The target is the bacterial Hypoxic response protein 1.

Target sequence: MPKAKDIMTTDVVTIQGTATVAEAVALMKQKGVRSLIVDRRSEEDAYGIVTQRDIVYKVVAKGLSPESVQVHEIMSKPLVVVNPNLDVKYVARLLANTGLSRAPVIGDHRLMGVVSLSDIVNKAM

Starting minibinder sequence: MKKSIKKLAKKLKKDLEEVAGDDDQKEAFKDAVKSLLQWLKKLPDDDEDDAIKELEKAIKAAEKR

The predicted pose of the binder on its target:
């Protein structure tokens, strides 16, 4: 059975919650990604995620300046996370049951990657 | 919403029972369920507490196996 670590995306792009939305947009464009994992503030904190959808809905639609809004103000946190050794079957069930499209892979308190619906379709089938 | 969380809890309990005989998968799955509990606690519905408590009980039962 393939496990989360076998199919995850390991080149994860991250950002600090104190960064502006303008900085998040620039990083998304630079890296060619549509979402960023938001770094935790300490080992006791949870990771977050900020997406293009968050930016459009919570900043652009509200007429706010991207330079005046910080990532932590619009991100989703906490996240549902998975262990790198979890069988993909259970990863898929977690995503299906929550309606989420991806989950960070956390092992030994360290962000190892992100597993997504497209990772499962492309790498586990 | 209330029915959706109860349905989720039921499915997770079933998955915890399914992995009970595999120590590595049981341990790996408990991490995911614990993070899901924290995610659920951010929902603004106090009626979810019963479903959350049932999930917490299922996790503790799986830990003792």
């Amino acid at each position: 059975m393939p496990k989360a670590k076998d199919i995850m995306t390991t080149d994860v792009v991250t950002i600090q919650g104190t960064a502006t939305v303008a900085e998040a947009v620039a990083l998304m464009k630079q890296k060619g990604v549509r979402s960023l994992i938001v770094d935790r503030r300490s080992e006791e904190d949870a990771y977050g995620i900020v997406t293009q959808r968050d930016i459009v809905y919570k900043v652009v639609a509200k007429g706010l300046s991207p330079e005046s809004v910080q990532v932590h103000e619009i991100m989703s946190k906490p996240l549902v996370v998975v262990n790198p050794n979890l069988d993909v079957k259970y990863v898929a069930r977690l995503l299906a049951n929550t309606g989420l499209s991806r989950a960070p892979v956390i092992g030994d308190h360290r962000l190892m990657g992100v597993v997504s619906l497209s990772d499962i379709v492309n790498k586990a089938m | 919403m209330k029915k959706s969380i109860k349905k989720l809890a039921k499915k997770l309990k079933k998955d915890l029972e399914e992995v009970a005989g595999d120590d590595d998968q049981k341990e790996a799955f408990k991490d995911a369920v614990k993070s899901l509990l924290q995610w659920l606690k951010k929902l603004p519905d106090d009626d979810e507490d019963d479903a959350i408590k049932e999930l917490e009980k299922a996790i503790k039962a799986a830990e003792k196996r």

Every structure and binding outcome described here comes from a computed prediction, not a measurement.

Assuming the binder acquires D15E/K42A, its complex with the target is predicted to be more stable. In the binder's first helix, Asp15 lies against target Tyr90 and forms a salt bridge with Arg93; the longer Glu15 instead hydrogen-bonds to target Asn97, as does binder Lys11, while binder Glu18 loses its salt bridges. In the second helix, Ala42 still touches target Pro78, so that contact does not need a long side chain. Neither substitution can be credited alone. Both are carried forward in the parent, the best design so far, from which the next mutant is made.

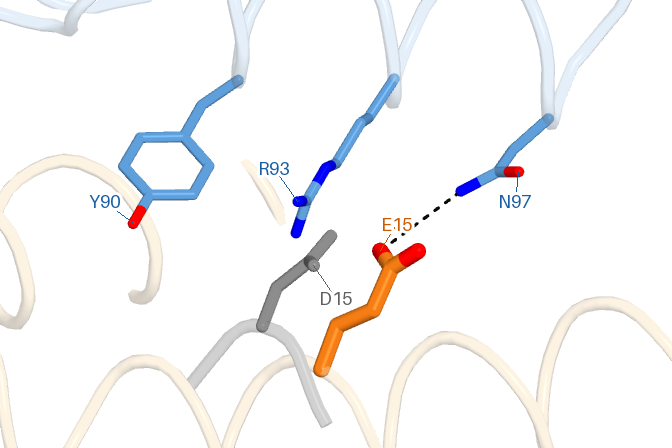
D15E beside target Tyr90, Arg93 and Asn97, with the old side chain gray, the new one orange and target residues blue. The close-ups each come from a single predicted structure, whose polar contacts are dashed; some don't hold up in repeat predictions, and the text doesn't count them.

The binder with E18R/S35L/Q38N is predicted to underperform the parent by a wide margin. In the parent, Ser35 hydrogen-bonds to the backbone of target Val81, while Glu18 and Gln38 only graze target Arg93 and Pro78, respectively. The mutant cannot be placed reliably on the target, so any explanation is a chemical guess: leucine has no hydroxyl for that bond, and arginine brings positive charge toward target Arg93. The parent stays.

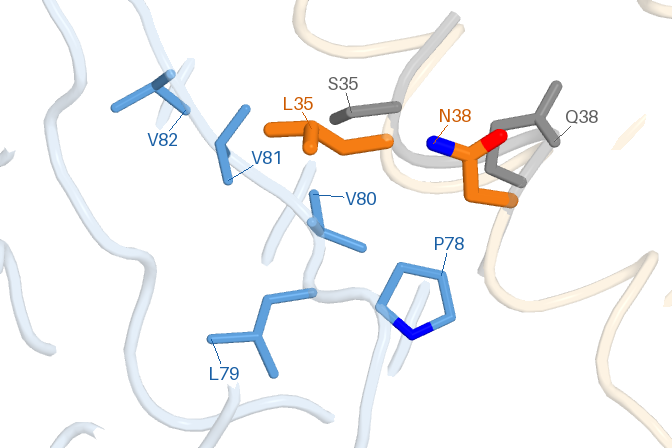
S35L and Q38N laid onto the parent's pose, near target Pro78, Leu79, Val80, Val81 and Val82.

K30L is predicted to be beneficial for binding, relative to the parent. Neither lysine nor leucine at this second-helix position makes a lasting target contact, although binder Glu18 regains its salt bridge with target Arg93. Leucine favors helices and may steady this one, but the contacts do not establish a cause. K30L is carried forward.

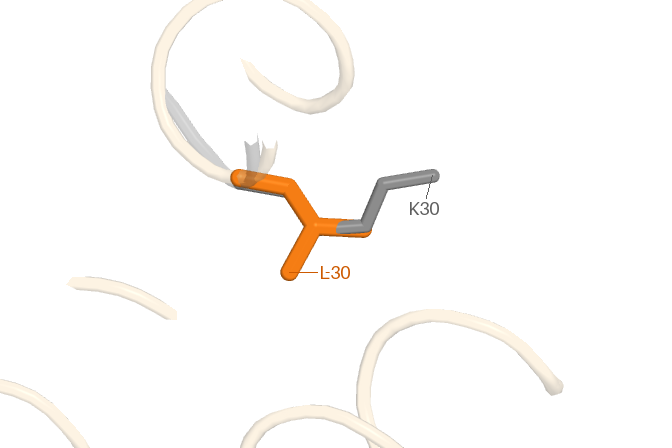
K30L, with no target residue close enough to draw.

With K2A/L12A/E15D, the binder is expected to bind more tightly. Its loop position 2 stays off the target, and shortening Leu12 removes only faint contact with target Leu94 and Asn97. The restored Asp15 again meets target Tyr90 and pairs with Arg93, while binder Glu18 adds a salt bridge to target Lys89 and both packing and a hydrogen bond with Tyr90. Binder Leu36 loses its contacts with target Val80 and Thr98. Acidic side chains facing a basic patch are a plausible source of the gain, but the opposite change at position 15 also appeared in an improved mutant, so aspartate cannot take sole credit. This mutant becomes the parent.

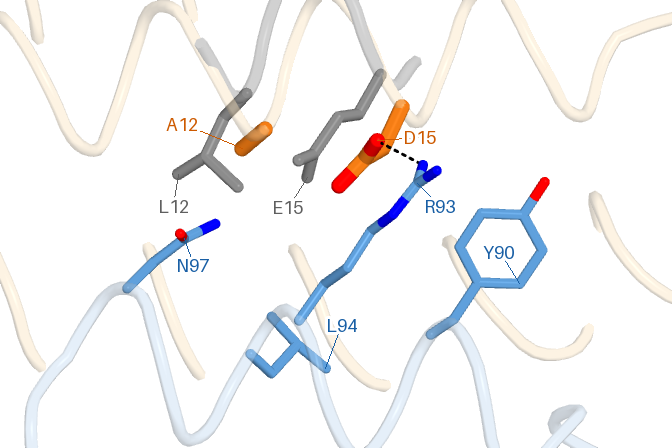
E15D and L12A near target Tyr90, Arg93, Leu94 and Asn97.

The prediction for K7R, in summary, is a neutral change. The substitution preserves a positive charge in the first helix, at a position where neither side chain holds on to the target. It is not kept.

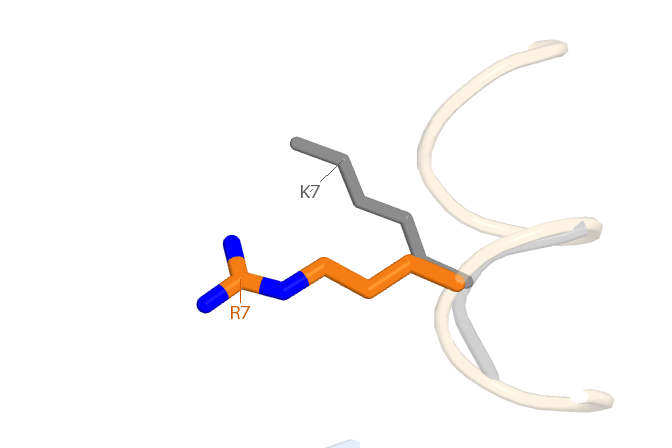
K7R, with no target residue within drawing range.

If the binder acquires K3L/W39Y, the modelled complex becomes less stable. Binder Trp39, in the second helix, spans target Leu79, Val80, Thr98 and Leu100, whereas the smaller tyrosine reaches only Val80 and Leu100. Leu3 in the binder's loop settles against target Asn97, but binder Asp15 and Glu18 lose touch with target Tyr90. Poorer coverage of a largely nonpolar patch may explain the loss, though the two substitutions are not separated. The parent is retained.

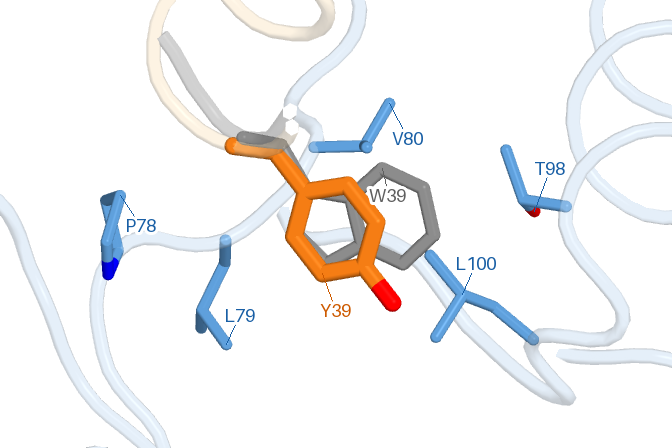
W39Y among target Pro78, Leu79, Val80, Thr98 and Leu100.

The binder with D15Y/E18N/F29I is computed to underperform the parent. Its Tyr15 lies along target Tyr90, Arg93 and Leu94 and hydrogen-bonds to the Tyr90 backbone, but has no charge for a salt bridge. Asn18 gives up all of Glu18's contacts. In the binder's second helix, Phe29 touches target Leu86, Tyr90 and Leu94, of which Ile29 keeps only Tyr90. Binder Asp22 also gains contact with Tyr90, while approaching the like charge of target Asp87. The new contacts apparently fail to repay the lost charge pairing and packing, and the mutant is dropped.

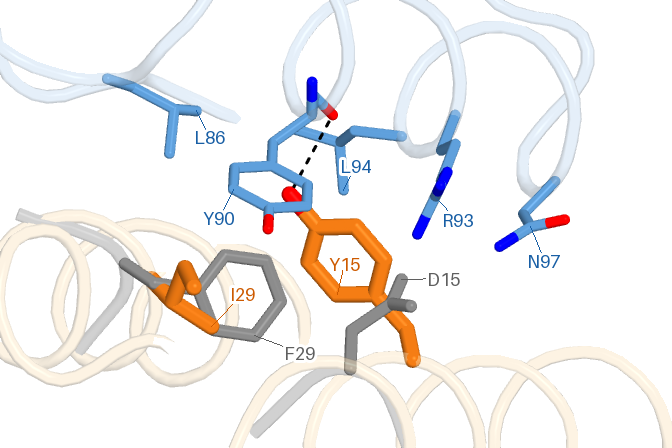
D15Y and F29I with target Leu86, Tyr90, Arg93, Leu94 and Asn97.

L43R is predicted to be neutral for binding. Neither side chain at this binder loop position engages the target consistently, and a new contact between binder Leu8 and target Thr98 brings no evident advantage. The parent keeps Leu43.

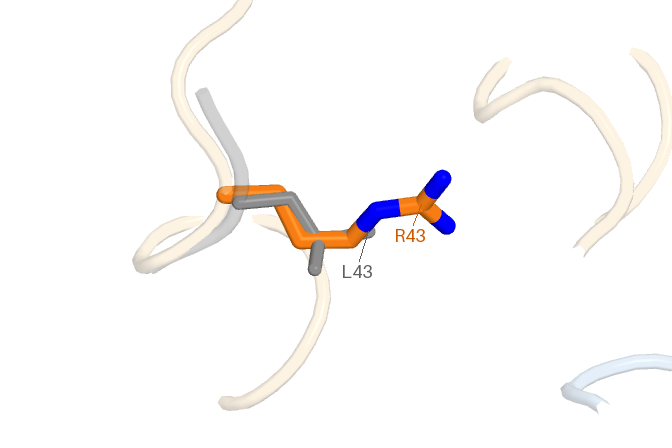
L43R, with no target residue near enough to show.

With Q25M/W39L, the binder is expected to bind much less tightly. Gln25, in its second helix, hydrogen-bonds to the backbone of target Asn85 and Asp87 and to the Asp87 side chain. Methionine rests against target Leu86, Asp87 and Tyr90 but, lacking an amide, makes none of those bonds. Binder Leu39 leaves the patch that tryptophan covered and touches target Pro78 instead. Either loss could be costly, and neither substitution is kept.

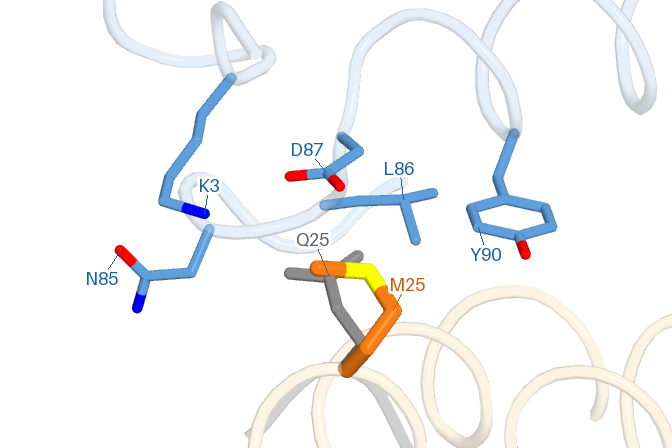
Q25M near target Lys3, Asn85, Leu86, Asp87 and Tyr90.

For Q25H, the computed verdict is a large setback. Histidine still touches and hydrogen-bonds to target Asp87, but the bonds to the Asn85 and Asp87 backbone disappear. In the first helix, binder Asp15 loses target Tyr90, and Glu18 loses its bonds to target Lys89 and Tyr90. Because this substitution comes alone, the damage traces to position 25. Glutamine's flexible amide can donate and accept hydrogen bonds at once, probably in a geometry that a rigid ring cannot copy. Gln25 stays.

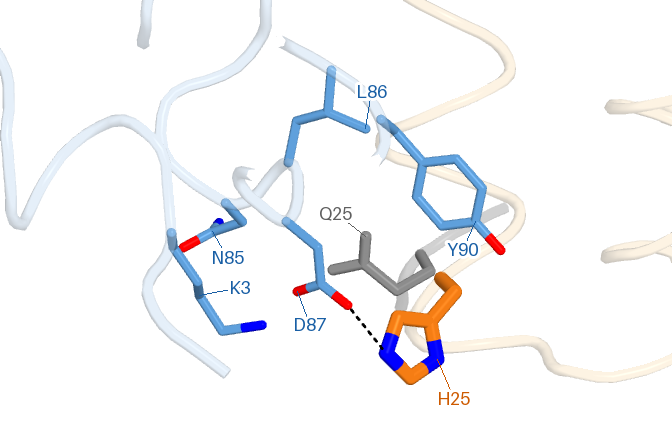
Q25H near target Lys3, Asn85, Leu86, Asp87 and Tyr90.

Assuming the binder acquires K3R/V19I/F29R, the complex is predicted to be about as stable as before. Its Arg3 only brushes target Thr98, and Ile19 loses the contact valine made with target Tyr90. Binder Arg29 gives up target Leu86 and Leu94 and sits near the positive Arg93, yet stays against Tyr90 and adds a hydrogen bond to it, which may compensate. Binder Asp15 and Glu18 suffer the losses just seen with Q25H, suggesting that the missing backbone bonds were that mutant's main problem. The parent is unchanged.

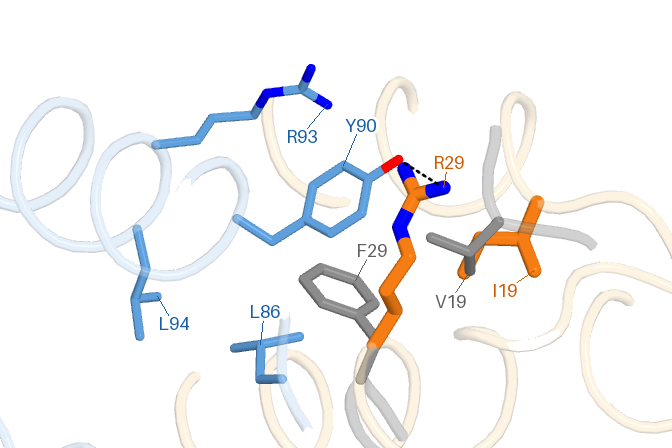
F29R and V19I with target Leu86, Tyr90, Arg93 and Leu94.

The binder with Q38E roughly matches the parent in predicted binding. Glutamine and glutamate both just skim target Pro78 from the second helix, so the added charge seems to have little to act on. The substitution is not carried forward.

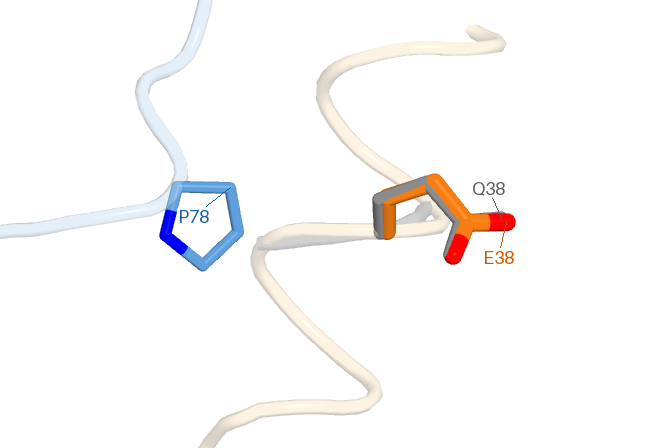
Q38E beside target Pro78.

K3I/S35E/A42V is predicted to be strongly detrimental to binding. Binder Ser35 rests on target Val80 and bonds to the Val81 backbone, whereas Glu35 scarcely reaches Val81. Binder Val42 loses target Pro78, and position 3 moves from the vicinity of target Asn97 to Leu79, suggesting a shifted pose. Binder Asp15 and Glu18 also let go of target Tyr90. A carboxylate may suit the valine-rich stretch poorly, although any of the substitutions could contribute. The parent stands.

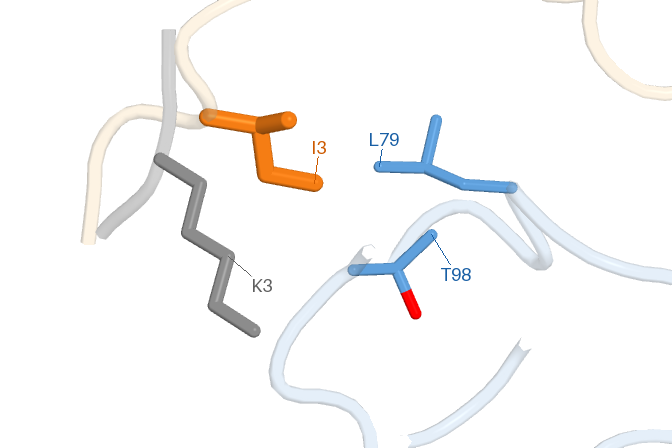
K3I near target Leu79 and Thr98, with the parent laid onto the mutant's pose.

With V19A/S35G, the binder is expected to bind less tightly. Its Ala19 still touches target Tyr90, but Gly35 trades serine's packing and hydrogen bond for a glancing contact with target Leu79. Binder Ala32 also loses target Val82. Glycine has no side chain to offer and tends to loosen helices, making it the likelier cause, though it is not tested alone. The mutant is set aside.

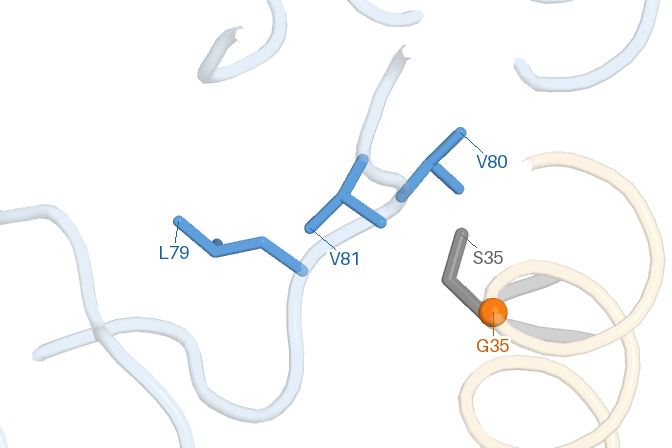
S35G beside target Leu79, Val80 and Val81.

F29Y/S35Y amounts to a neutral change in predicted binding. Binder Tyr29 keeps target Leu86 and Tyr90 but not Leu94, and Tyr35 lies against target Val81 without serine's bond to its backbone. That hydrogen bond therefore appears dispensable here, perhaps because aromatic packing replaces it. The parent keeps Phe29 and Ser35.

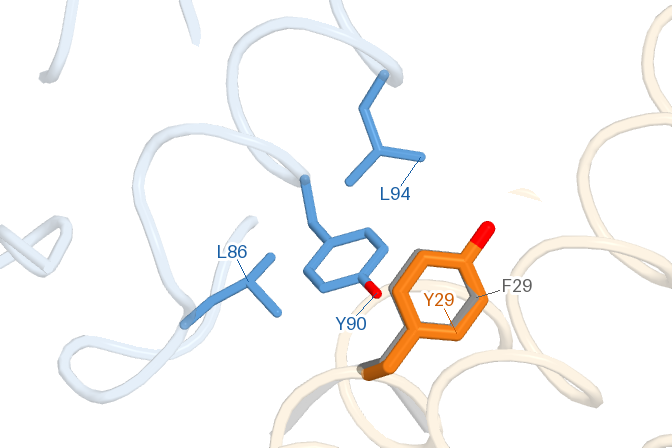
F29Y with target Leu86, Tyr90 and Leu94.

Should the binder acquire K11Q/A32G/A42V, the complex is predicted to be less stable. Its Gln11 has only slight contact with target Asn97, where lysine packed. Gly32 lacks the methyl group that met target Val82, while Val42 this time keeps target Pro78. Along the same binder helix, Phe29, Ser35 and Trp39 lose target Leu94, Val80 and Leu79, respectively. This spread of losses would fit a helix unsettled by glycine, without proving it. None of the substitutions is kept.

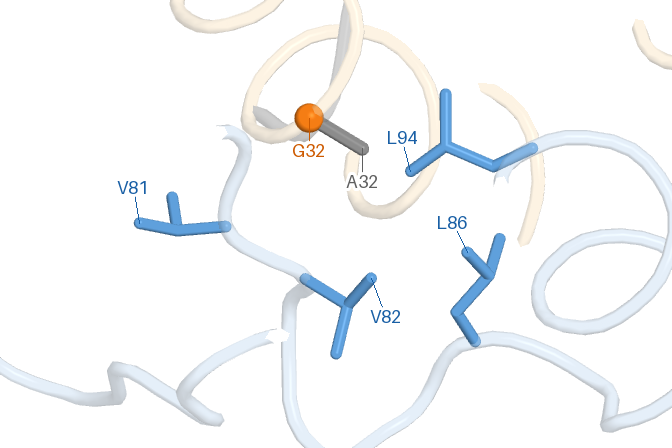
A32G near target Val81, Val82, Leu86 and Leu94.

The binder with K3H is computed to be on a par with the parent. Lys3 in the binder's loop only grazes target Asn97, and histidine has no stable contact, so little is given up. The parent remains.

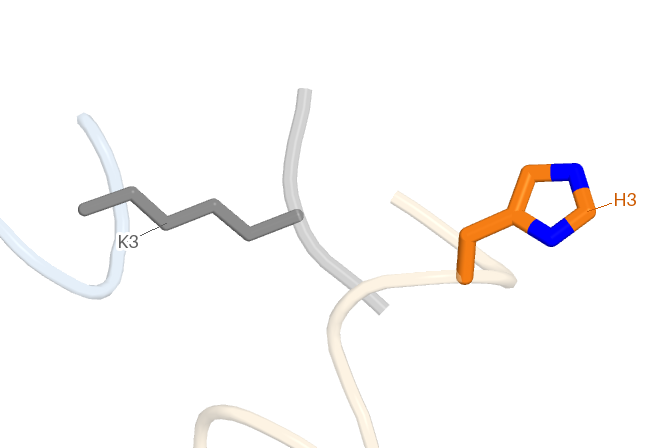
K3H, with the parent laid onto the mutant's pose and no target residue close enough to draw.

D15Y/E18D/Q25S is expected to be highly detrimental to binding. No dependable bound structure emerges, so the new contacts are unknown. Judging from the parent, Tyr15 removes a charged partner of target Arg93, Asp18 has less reach toward target Lys89 and Arg93, and Ser25 is probably too short to bridge target Asn85 and Asp87. The mutant is discarded.

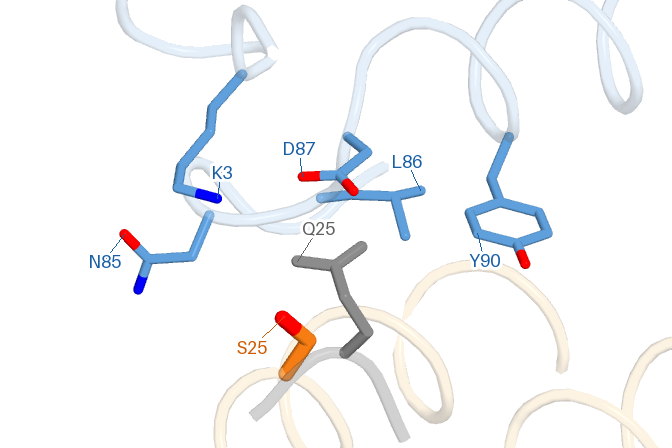
Q25S laid onto the parent's pose, near target Lys3, Asn85, Leu86, Asp87 and Tyr90.

The best design overall is the parent produced by K2A/L12A/E15D. With position 15 back to aspartate, it differs from the start by K2A/L12A/K30L/K42A. It is predicted to bind far better than the starting design, and its interface is modelled with confidence.

Final sequence: MAKSIKKLAKKAKKDLEEVAGDDDQKEAFLDAVKSLLQWLKALPDDDEDDAIKELEKAIKAAEKR

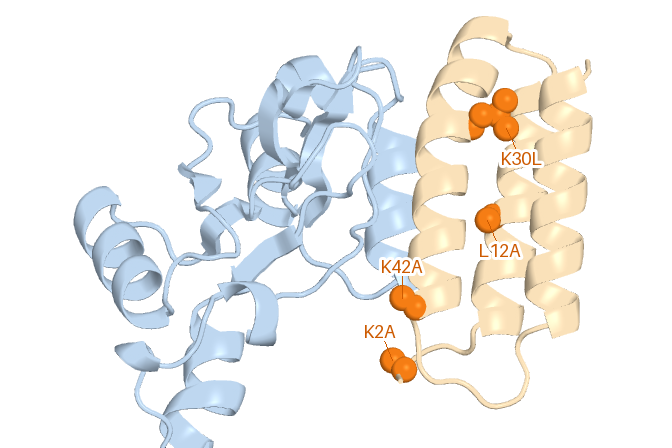
The whole final complex, with the target pale blue, the binder pale orange and side chains that differ from the start as orange spheres.

Against this target, the predictions most clearly favor glutamine at binder position 25, bonding to the backbone of target Asn85 and Asp87. Every mutant replacing it fares much worse. They also favor acidic residues in the first helix, Asp15 and Glu18, facing target Lys89, Tyr90 and Arg93, and a broad aromatic ring, Trp39, over target Leu79, Val80, Thr98 and Leu100, though that evidence comes from combined substitutions.

Along the binder's second helix, alanine suits positions 32 and 42, against target Val82 and Pro78, and leucine is preferred to lysine at 30 despite making no steady contact. Binder position 29 accepts phenylalanine, tyrosine or arginine against target Tyr90, and position 35 accepts serine or tyrosine, at least in the combinations tried. Single substitutions at binder positions 3, 7, 38 and 43 make little difference. The predictions argue against replacing the binder's Gln25 and, more tentatively, against shrinking Trp39, changing Glu18, placing glycine at 32 or 35, or putting leucine or glutamate at 35.